Tuning a nanobody against a corrinoid adenosyltransferase

The target is cob(I)yrinic acid a,c-diamide adenosyltransferase from Actinomycetota: MSETEQQREPREQRLRRRSNRERPLLVVNTGHGKGKSTASFGIMLRGWARGYRVGVYQFVKSGKWNVGEQQAAEALGNIDWFKQGDGWTWTVKDLEHSADLAREGWEEVKRRLADETYDMLLLDEFTYPMKFGWVDTNEVVEVLKNRPGFQHVIVTGRDAPPELIEAADLVSEVRKVKHPMDEGYRGQKGIEW

The starting nanobody, numbered sequentially along its chain, is: EVQLVESGGGLVQPGGSLTLSCAASGFTGSILLMAWYRQAPGKKRELVAGIIDEVDARYADSVKGRFTISRDNAKNSVYLQMNSLRAEDTAVYYCAAIIETEDGDGVGLYWGQGTLVTVSS

A model of the two together, with the target as the first chain:
């Protein structure tokens, strides 16, 4: 077989690779505007439609946002949902308990990454445990960058740490104004702004 | 209020075909996913097929190759083309939709009333 047929494959290979199904992504949905939750849920739905095993870890707040999403995830199936927070941190008297829940959640996430239990993990509101120093940002970045196999990870929340943003493959920033988008990966179509 | 209205159910012989339709109305957010579920007597409601946008679809193993889900976003409608029907496909079929809330900060899950499909000689 000539090298020409193997070199012709780069064009065919390029067409196959246009899907990027074989490359795991670290996605960060951050910013102060509405839509972070819906954008992340939309990515999760696409993973679900493609047959992915999906795990969701909710940090800090678990109330209002998760009612419809949990009901939908339960109806869809093949989505595991874990709460690693007990409400609004700013209104909870026992901040040490909130920090313990977040640390326990992060330890579990590390185990699931090491075991490759899921094809996609959504770490909802996970920027707050890092911001508050409950989990170490540098450890998070190292673990996520070095995760085995093909595991997509989506992290959501306000004020994503710069180190996490630098490590991410795709960053979406949802601003309070309706327009604009201003990050290198922000132009990805199909993610709600 | 959000309404999902199914149509197209009925009696059909084994090997026959039916097309189910469902139209969604009464909302302002985006429809993230539309789906068909079914519930046979004495069984749990099960997902038959779901579709995101007009392209990404997932099917239950028992219907792959026989059923096709499609979606018309301009009409807020979802369809289920059922071919090569079998007796075990007899069930009440329900339309479902996951729709973004008005403020864009969550979703809701909504159900239709159901339409009966009977596959019998």
């Amino acid at each position: 077989m000539s090298e020409t047929e193997q070199q012709r494959e780069p064009r065919e290979q390029r067409l196959r690779r246009r899907s990027n199904r074989e490359r795991p992504l670290l996605v960060v949905n951050t910013g102060h505007g509405k839509g972070k939750s819906t954008a992340s849920f939309g990515i999760m739905l696409r993973g679900w439609a493609r047959g992915y095993r999906v795990g969701v870890y909710q940090f800090v707040k678990s109330g209002k946002w998760n009612v419809g999403e949990q009901q939908a995830a339960e109806a869809l199936g093949n989505i595991d949902w874990f709460k690693q927070g007990d409400g609004w941190t700013w209104t909870v008297k026992d901040l040490e308990h909130s920090a313990d829940l977040a640390r326990e959640g992060w330890e579990e996430v590390k185990r699931r990454l090491a075991d490759e239990t899921y094809d996609m993990l959504l770490l909802d509101e996970f920027t707050y445990p890092m911001k508050f120093g409950w989990v170490d940002t540098n450890e998070v970045v190292e673990v996520l960058k070095n995760r085995p196999g093909f595991q997509h990870v989506i992290v959501t929340g306000r004020d994503a740490p710069p180190e996490l943003i630098e490590a991410a493959d795709l960053v979406s920033e949802v601003r309070k104004v309706k327009h604009p988008m201003d990050e290198g990966y922000r132009g990805q179509k199909g993610i709600e702004w | 209020e959000v309404q999902l209205v199914e149509s197209g159910g009925g009696l059909v012989q084994p090997g026959g075909s039916l097309t189910l339709s469902c139209a969604a109305s009464g909302f302002t957010g985006s429809i993230l996913l539309m789906a068909w579920y079914r519930q046979a007597p004495g069984k749990k409601r099960e997902l038959v097929a779901g579709i995101i946008d007009e392209v990404d679809a997932r099917y239950a193993d028992s219907v792959k190759g026989r059923f096709t889900i499609s979606r018309d976003n301009a009409k807020n409608s979802v369809y289920l083309q059922m071919n090569s029907l079998r007796a075990e496909d007899t069930a009440v079929y329900y339309c479902a939709a996951i729709i973004e809330t008005e403020d864009g900060d969550g979703v809701g899950l909504y159900w239709g009333q159901g339409t009966l499909v009977t596959v019998s000689s």

All structures and outcomes here are computed, not measured in experiments.

The first variant is G104L/L109Q, in the binder's CDR3 loop. The backbone of G104 hydrogen-bonds to target T38, while L109 grazes target Q71, A72 and A75. How does it stack up against the starting design?

Prediction: Far behind, with no reliable placement on the target. The loop may need glycine's flexibility, but either substitution could be responsible. The starting design remains the incumbent, the best so far.

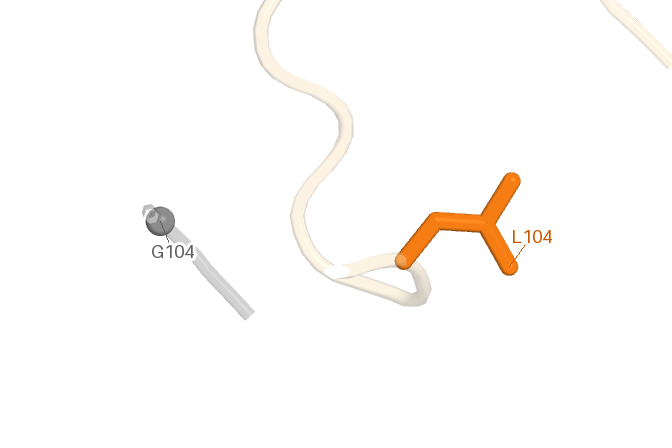
G104L on the earlier pose, with the old residue gray and the new one orange; target residues, blue in other close-ups, are too distant to appear. Throughout, dashed lines are the polar contacts of just the one model drawn; the text follows the consensus of the predictions, so the two can differ.

G106E replaces another CDR3 glycine, which lightly touches target T38 and E69. Is this a favourable change for binding?

Prediction: No, strongly unfavourable. No convincing complex emerges, perhaps because glutamate brings both bulk and negative charge next to the target's acidic E69.

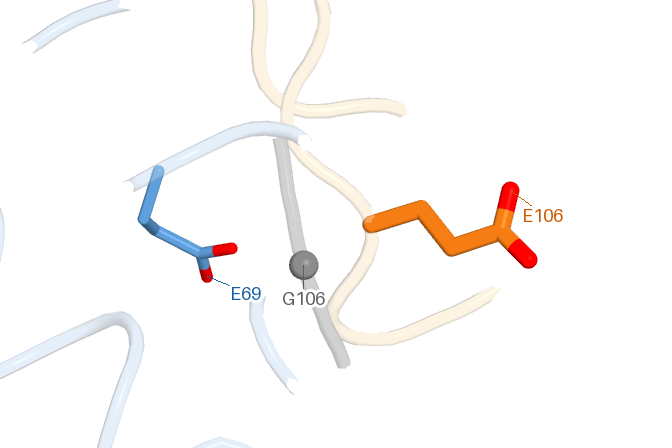
G106E with target E69.

In L33I/D56Q, the CDR1 leucine being replaced rests against target L45, W48 and L76, and the CDR2 aspartate forms a salt bridge with target R50. Does the pair weaken or strengthen binding?

Prediction: It weakens binding. I33 keeps the same partners, while Q56 loses the salt bridge and only brushes target R46 and A49. Giving up that contact with little in return may be the cost, though isoleucine's different branching could also matter.

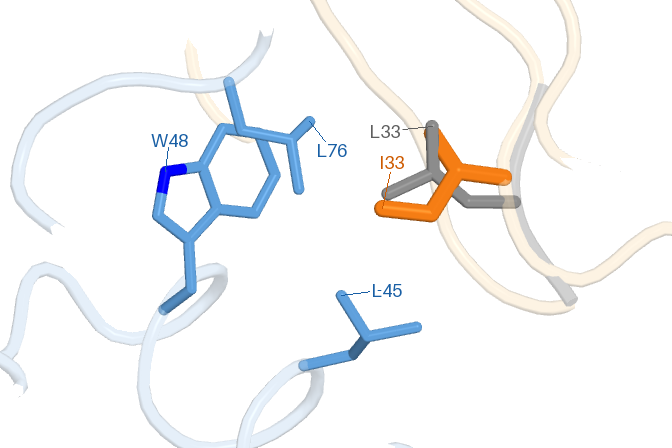
L33I with target L45, W48 and L76.

L109I reshapes the binder leucine that skims target Q71, A72 and A75. What is the verdict?

Prediction: Neutral, so the incumbent stays. I109 sits against target Q71 and A72, binder D105 gains a hydrogen bond to the backbone of target G35, and binder W111 meets target A75. Binder L33 loses touch with target L45, so gains and losses may cancel.

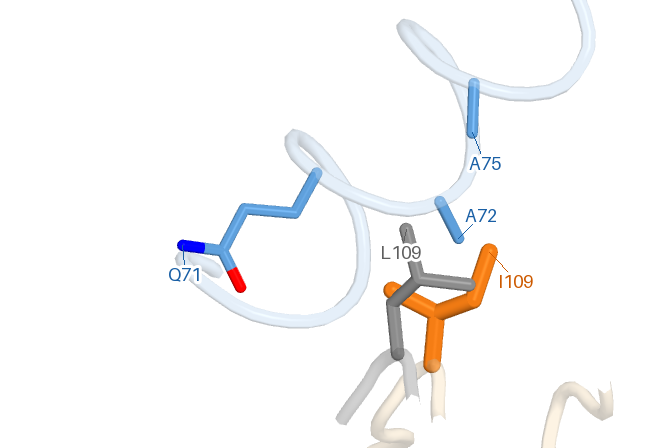
L109I with target Q71, A72 and A75.

R58Y replaces a CDR2 arginine that lies against target W48 and A49 and hydrogen-bonds to the W48 backbone. How would you characterise the outcome?

Prediction: Impaired binding. Y58 keeps only the packing against W48, and binder I52 loses contact with target A49. The rigid ring probably cannot reproduce arginine's combination of packing and a hydrogen bond at long reach.

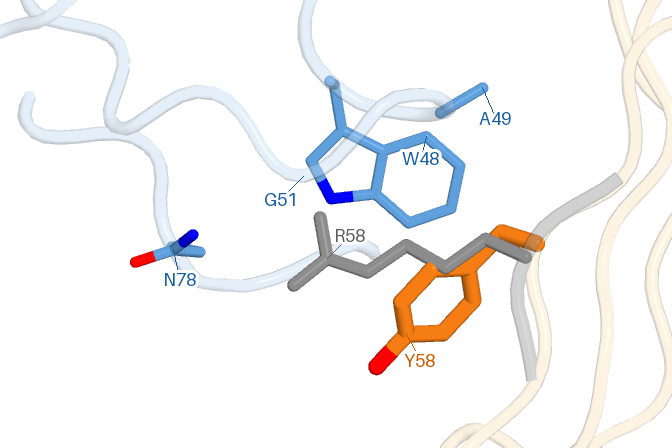
R58Y with target W48, A49, G51 and N78.

L109M puts a flexible methionine where the binder's leucine loosely borders target Q71, A72 and A75. How does it compare with the incumbent?

Prediction: Roughly level, and it is not kept. M109 contacts target A72, and binder I98 picks up target L45. This peripheral position seems indifferent among similarly sized hydrophobic residues.

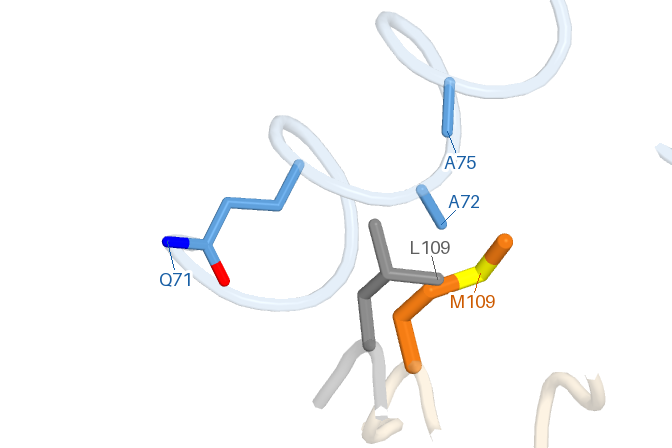
L109M with target Q71, A72 and A75.

V107K changes a CDR3 valine nestled against target F41, G68 and E69. Could this be favourable for binding?

Prediction: No, it is very unfavourable, and the binding geometry becomes uncertain. Lysine might look like a partner for E69, but fitting a long, charged chain beside F41 probably costs more than that attraction offers.

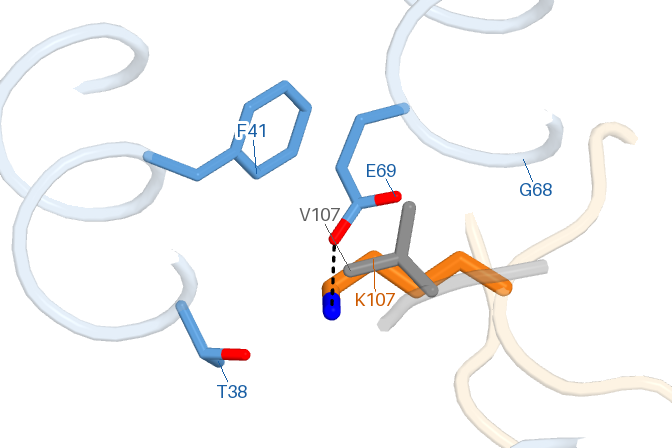
V107K with target T38, F41, G68 and E69.

L32Y/L33Y makes two CDR1 leucines aromatic. Both touch target L45, and binder L33 also reaches target W48 and L76. Does binding get stronger or weaker?

Prediction: Much weaker, with no well-defined complex. Two larger rings with polar tips may overcrowd this hydrophobic patch, although their separate effects are unknown.

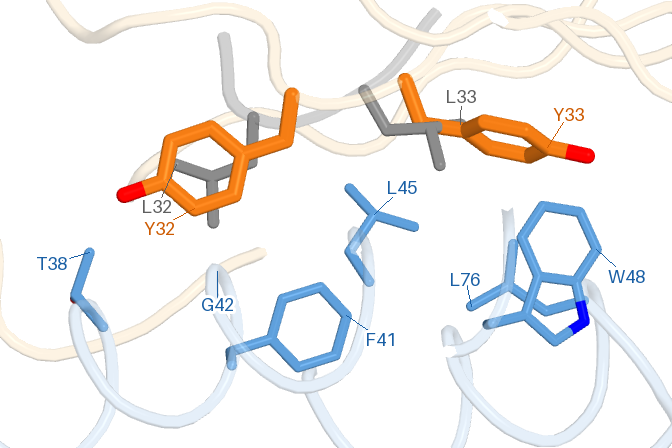
L32Y/L33Y with target T38, F41, G42, L45, W48 and L76.

D56E/I98R lengthens the binder aspartate paired with target R50 and replaces a CDR3 isoleucine lying on target A72 and L76. What verdict does it earn?

Prediction: Unfavourable; binding falls sharply, and the nanobody cannot be placed with confidence. Since D56E preserves charge, an arginine on nonpolar surface is the likelier culprit, but this variant does not isolate it.

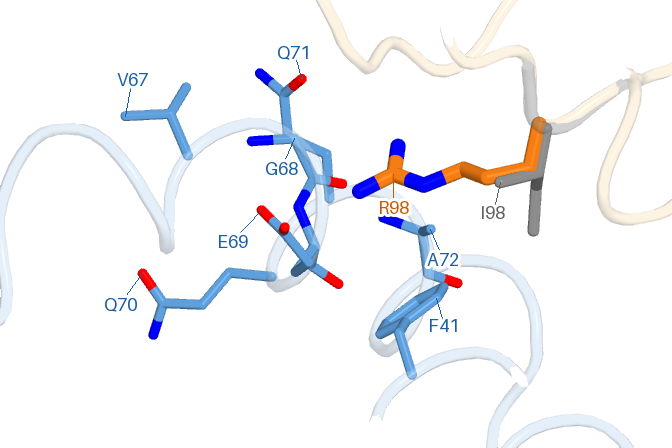
I98R on the earlier pose, with target F41 and V67 through A72.

R58L/V107N alters the binder arginine that hydrogen-bonds to target W48 and the valine seated on target F41, G68 and E69. What happens to binding?

Prediction: It is severely impaired, leaving no trustworthy arrangement to inspect. Leucine's side chain cannot donate a hydrogen bond, and asparagine makes a hydrophobic contact polar. Either could do the damage.

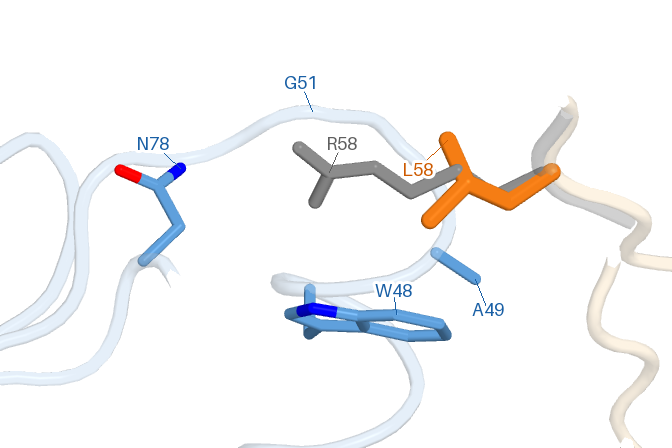
R58L on the earlier pose, with target W48, A49, G51 and N78.

D105Y replaces a CDR3 aspartate in only glancing contact with target T38. Where does it stand against the incumbent?

Prediction: Far behind, with no dependable binding mode. So slight an original contact does not explain the loss; an effect on loop shape is one possibility.

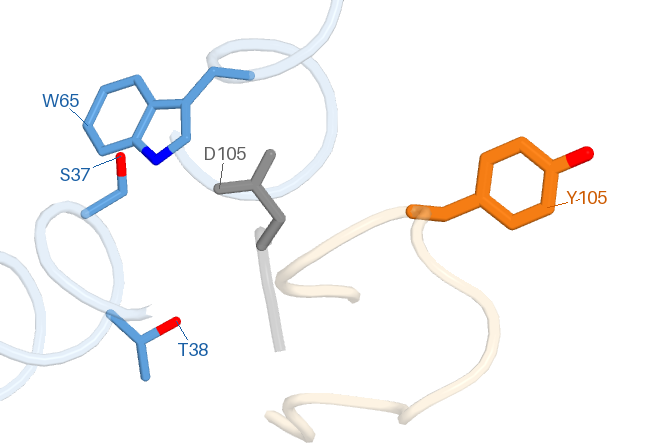
D105Y on the earlier pose, with target S37, T38 and W65.

I52V trims one carbon from a CDR2 residue that presses on target L45, R46 and A49. Is that a favourable change?

Prediction: Yes, and I52V becomes the incumbent. V52 retains those partners, while new packing appears between binder D56 and target R50, binder R58 and target G51, and binder I98 and target L45. The smaller side chain may let its neighbours settle closer.

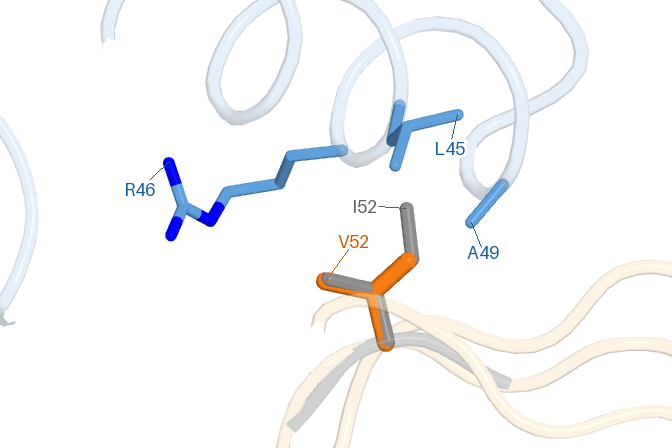
I52V with target L45, R46 and A49, the old binder overlaid on the new pose.

L32D puts aspartate in place of a CDR1 leucine that leans on target L45. Does it strengthen or weaken binding?

Prediction: It weakens binding greatly, and no clear docking position remains. A carboxylate is costly to strip of water, and the target's leucine presumably offers nothing in compensation.

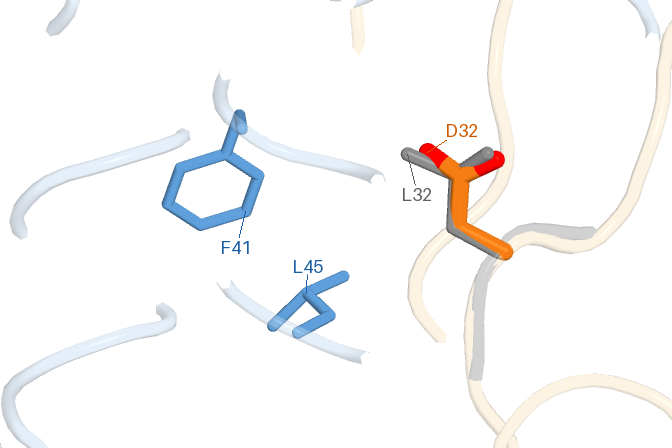
L32D on the earlier pose, with target F41 and L45.

S30R changes a CDR1 serine that has no consistent contact with the target. What is the verdict here?

Prediction: Favourable; binding goes up, and S30R joins I52V in the incumbent. R30 makes no consistent contact either, so the contacts leave this gain unexplained.

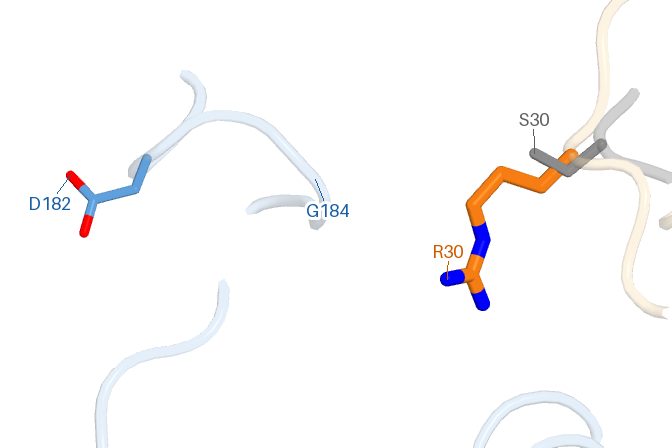
S30R with target D182 and G184.

V107Q gives the binder a glutamine where valine meets target F41, G68 and E69. How does binding fare?

Prediction: It is heavily impaired, with no credible bound arrangement. Glutamine is uncharged, so charge alone cannot account for the losses here. Together with the lysine and asparagine variants, this suggests a need for a compact, nonpolar side chain.

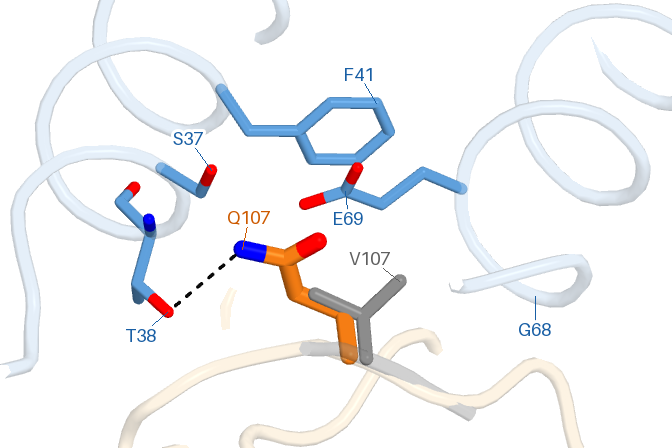
V107Q with target S37, T38, F41, G68 and E69.

D56L/E100V makes two acidic binder residues hydrophobic. D56 both packs and forms a salt bridge with target R50, while E100, in CDR3, rests on target T38. How does this stack up against the incumbent?

Prediction: Ahead, and both substitutions are carried forward. L56 lies against target R46 and R50, and V100 keeps the T38 contact. Binder R30 now sits near the like-charged target R46, a possible penalty. Leucine may make up for the salt bridge by covering the arginines' nonpolar stems, but neither substitution can be credited alone.

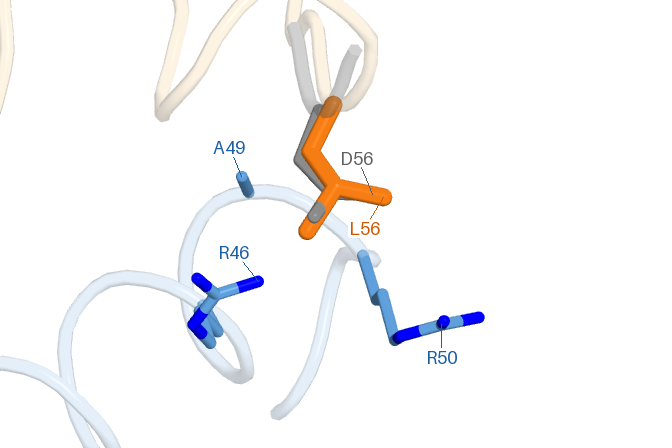
D56L with target R46, A49 and R50.

R58I replaces the binder arginine that now touches target W48, A49 and N78 and still hydrogen-bonds to the W48 backbone. Would you call this favourable?

Prediction: No, strongly unfavourable. I58 retains only packing against W48. Binder I98 loses target L45, and binder R30 is no longer close to target R46. As with tyrosine, losing the hydrogen bond and neighbouring contacts is the likely cause.

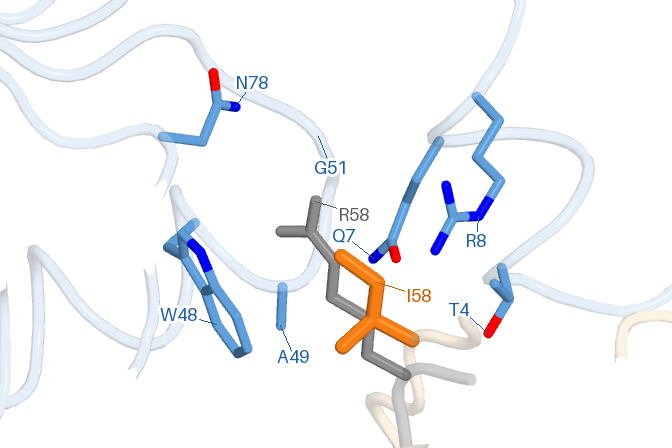
R58I with target residues including W48, A49, G51 and N78.

D105E extends a binder aspartate, now resting against target K34, by one carbon. Does it weaken or strengthen binding?

Prediction: Neither, and the incumbent stands. E105 still contacts K34, although a salt bridge between binder D53 and target R46 disappears. Similar size and charge may explain why glutamate is tolerated where tyrosine is not.

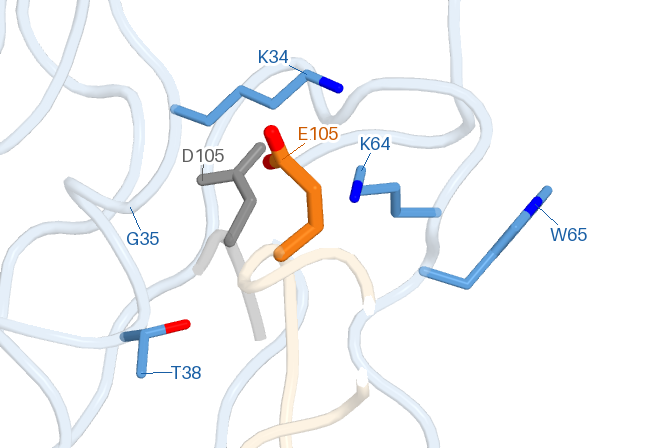
D105E with target K34, G35, T38, K64 and W65.

The best design overall, S30R/I52V/D56L/E100V, has a confidently modelled interface and is predicted to bind far better than the start: EVQLVESGGGLVQPGGSLTLSCAASGFTGRILLMAWYRQAPGKKRELVAGIVDEVLARYADSVKGRFTISRDNAKNSVYLQMNSLRAEDTAVYYCAAIIVTEDGDGVGLYWGQGTLVTVSS

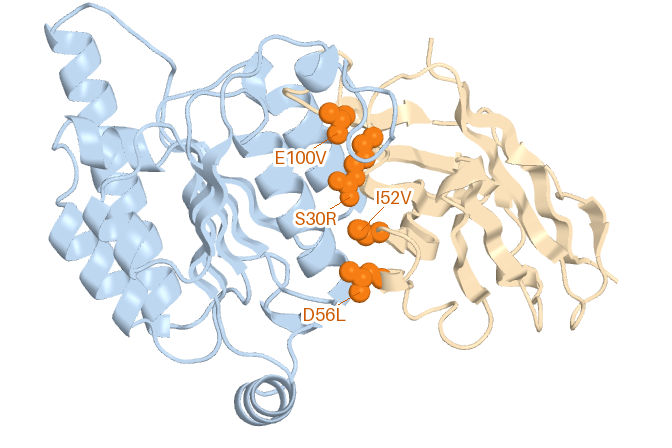
The final complex, with the target pale blue, the binder pale orange and the substituted side chains as orange spheres.

The predictions favor a binder that covers the target's helical surface around F41, L45, W48, A72 and L76 with modest aliphatic side chains: L32, L33, V52, I98 and V107. Valine outperforms isoleucine at binder position 52, while every variant bringing charge, polarity or aromatic bulk into this group fares much worse. The binder's framework adds Y37 against target A75 and L47 against target W48, though neither is varied here.

Around that core, the predictions favor keeping binder R58 with its hydrogen bond to the target backbone, glycine at 106 and probably 104, and an acidic residue over tyrosine at 105. They also favor leucine at 56 together with valine at 100, and arginine at 30 for reasons that remain unclear. Binder position 109 accepts leucine, isoleucine or methionine about equally.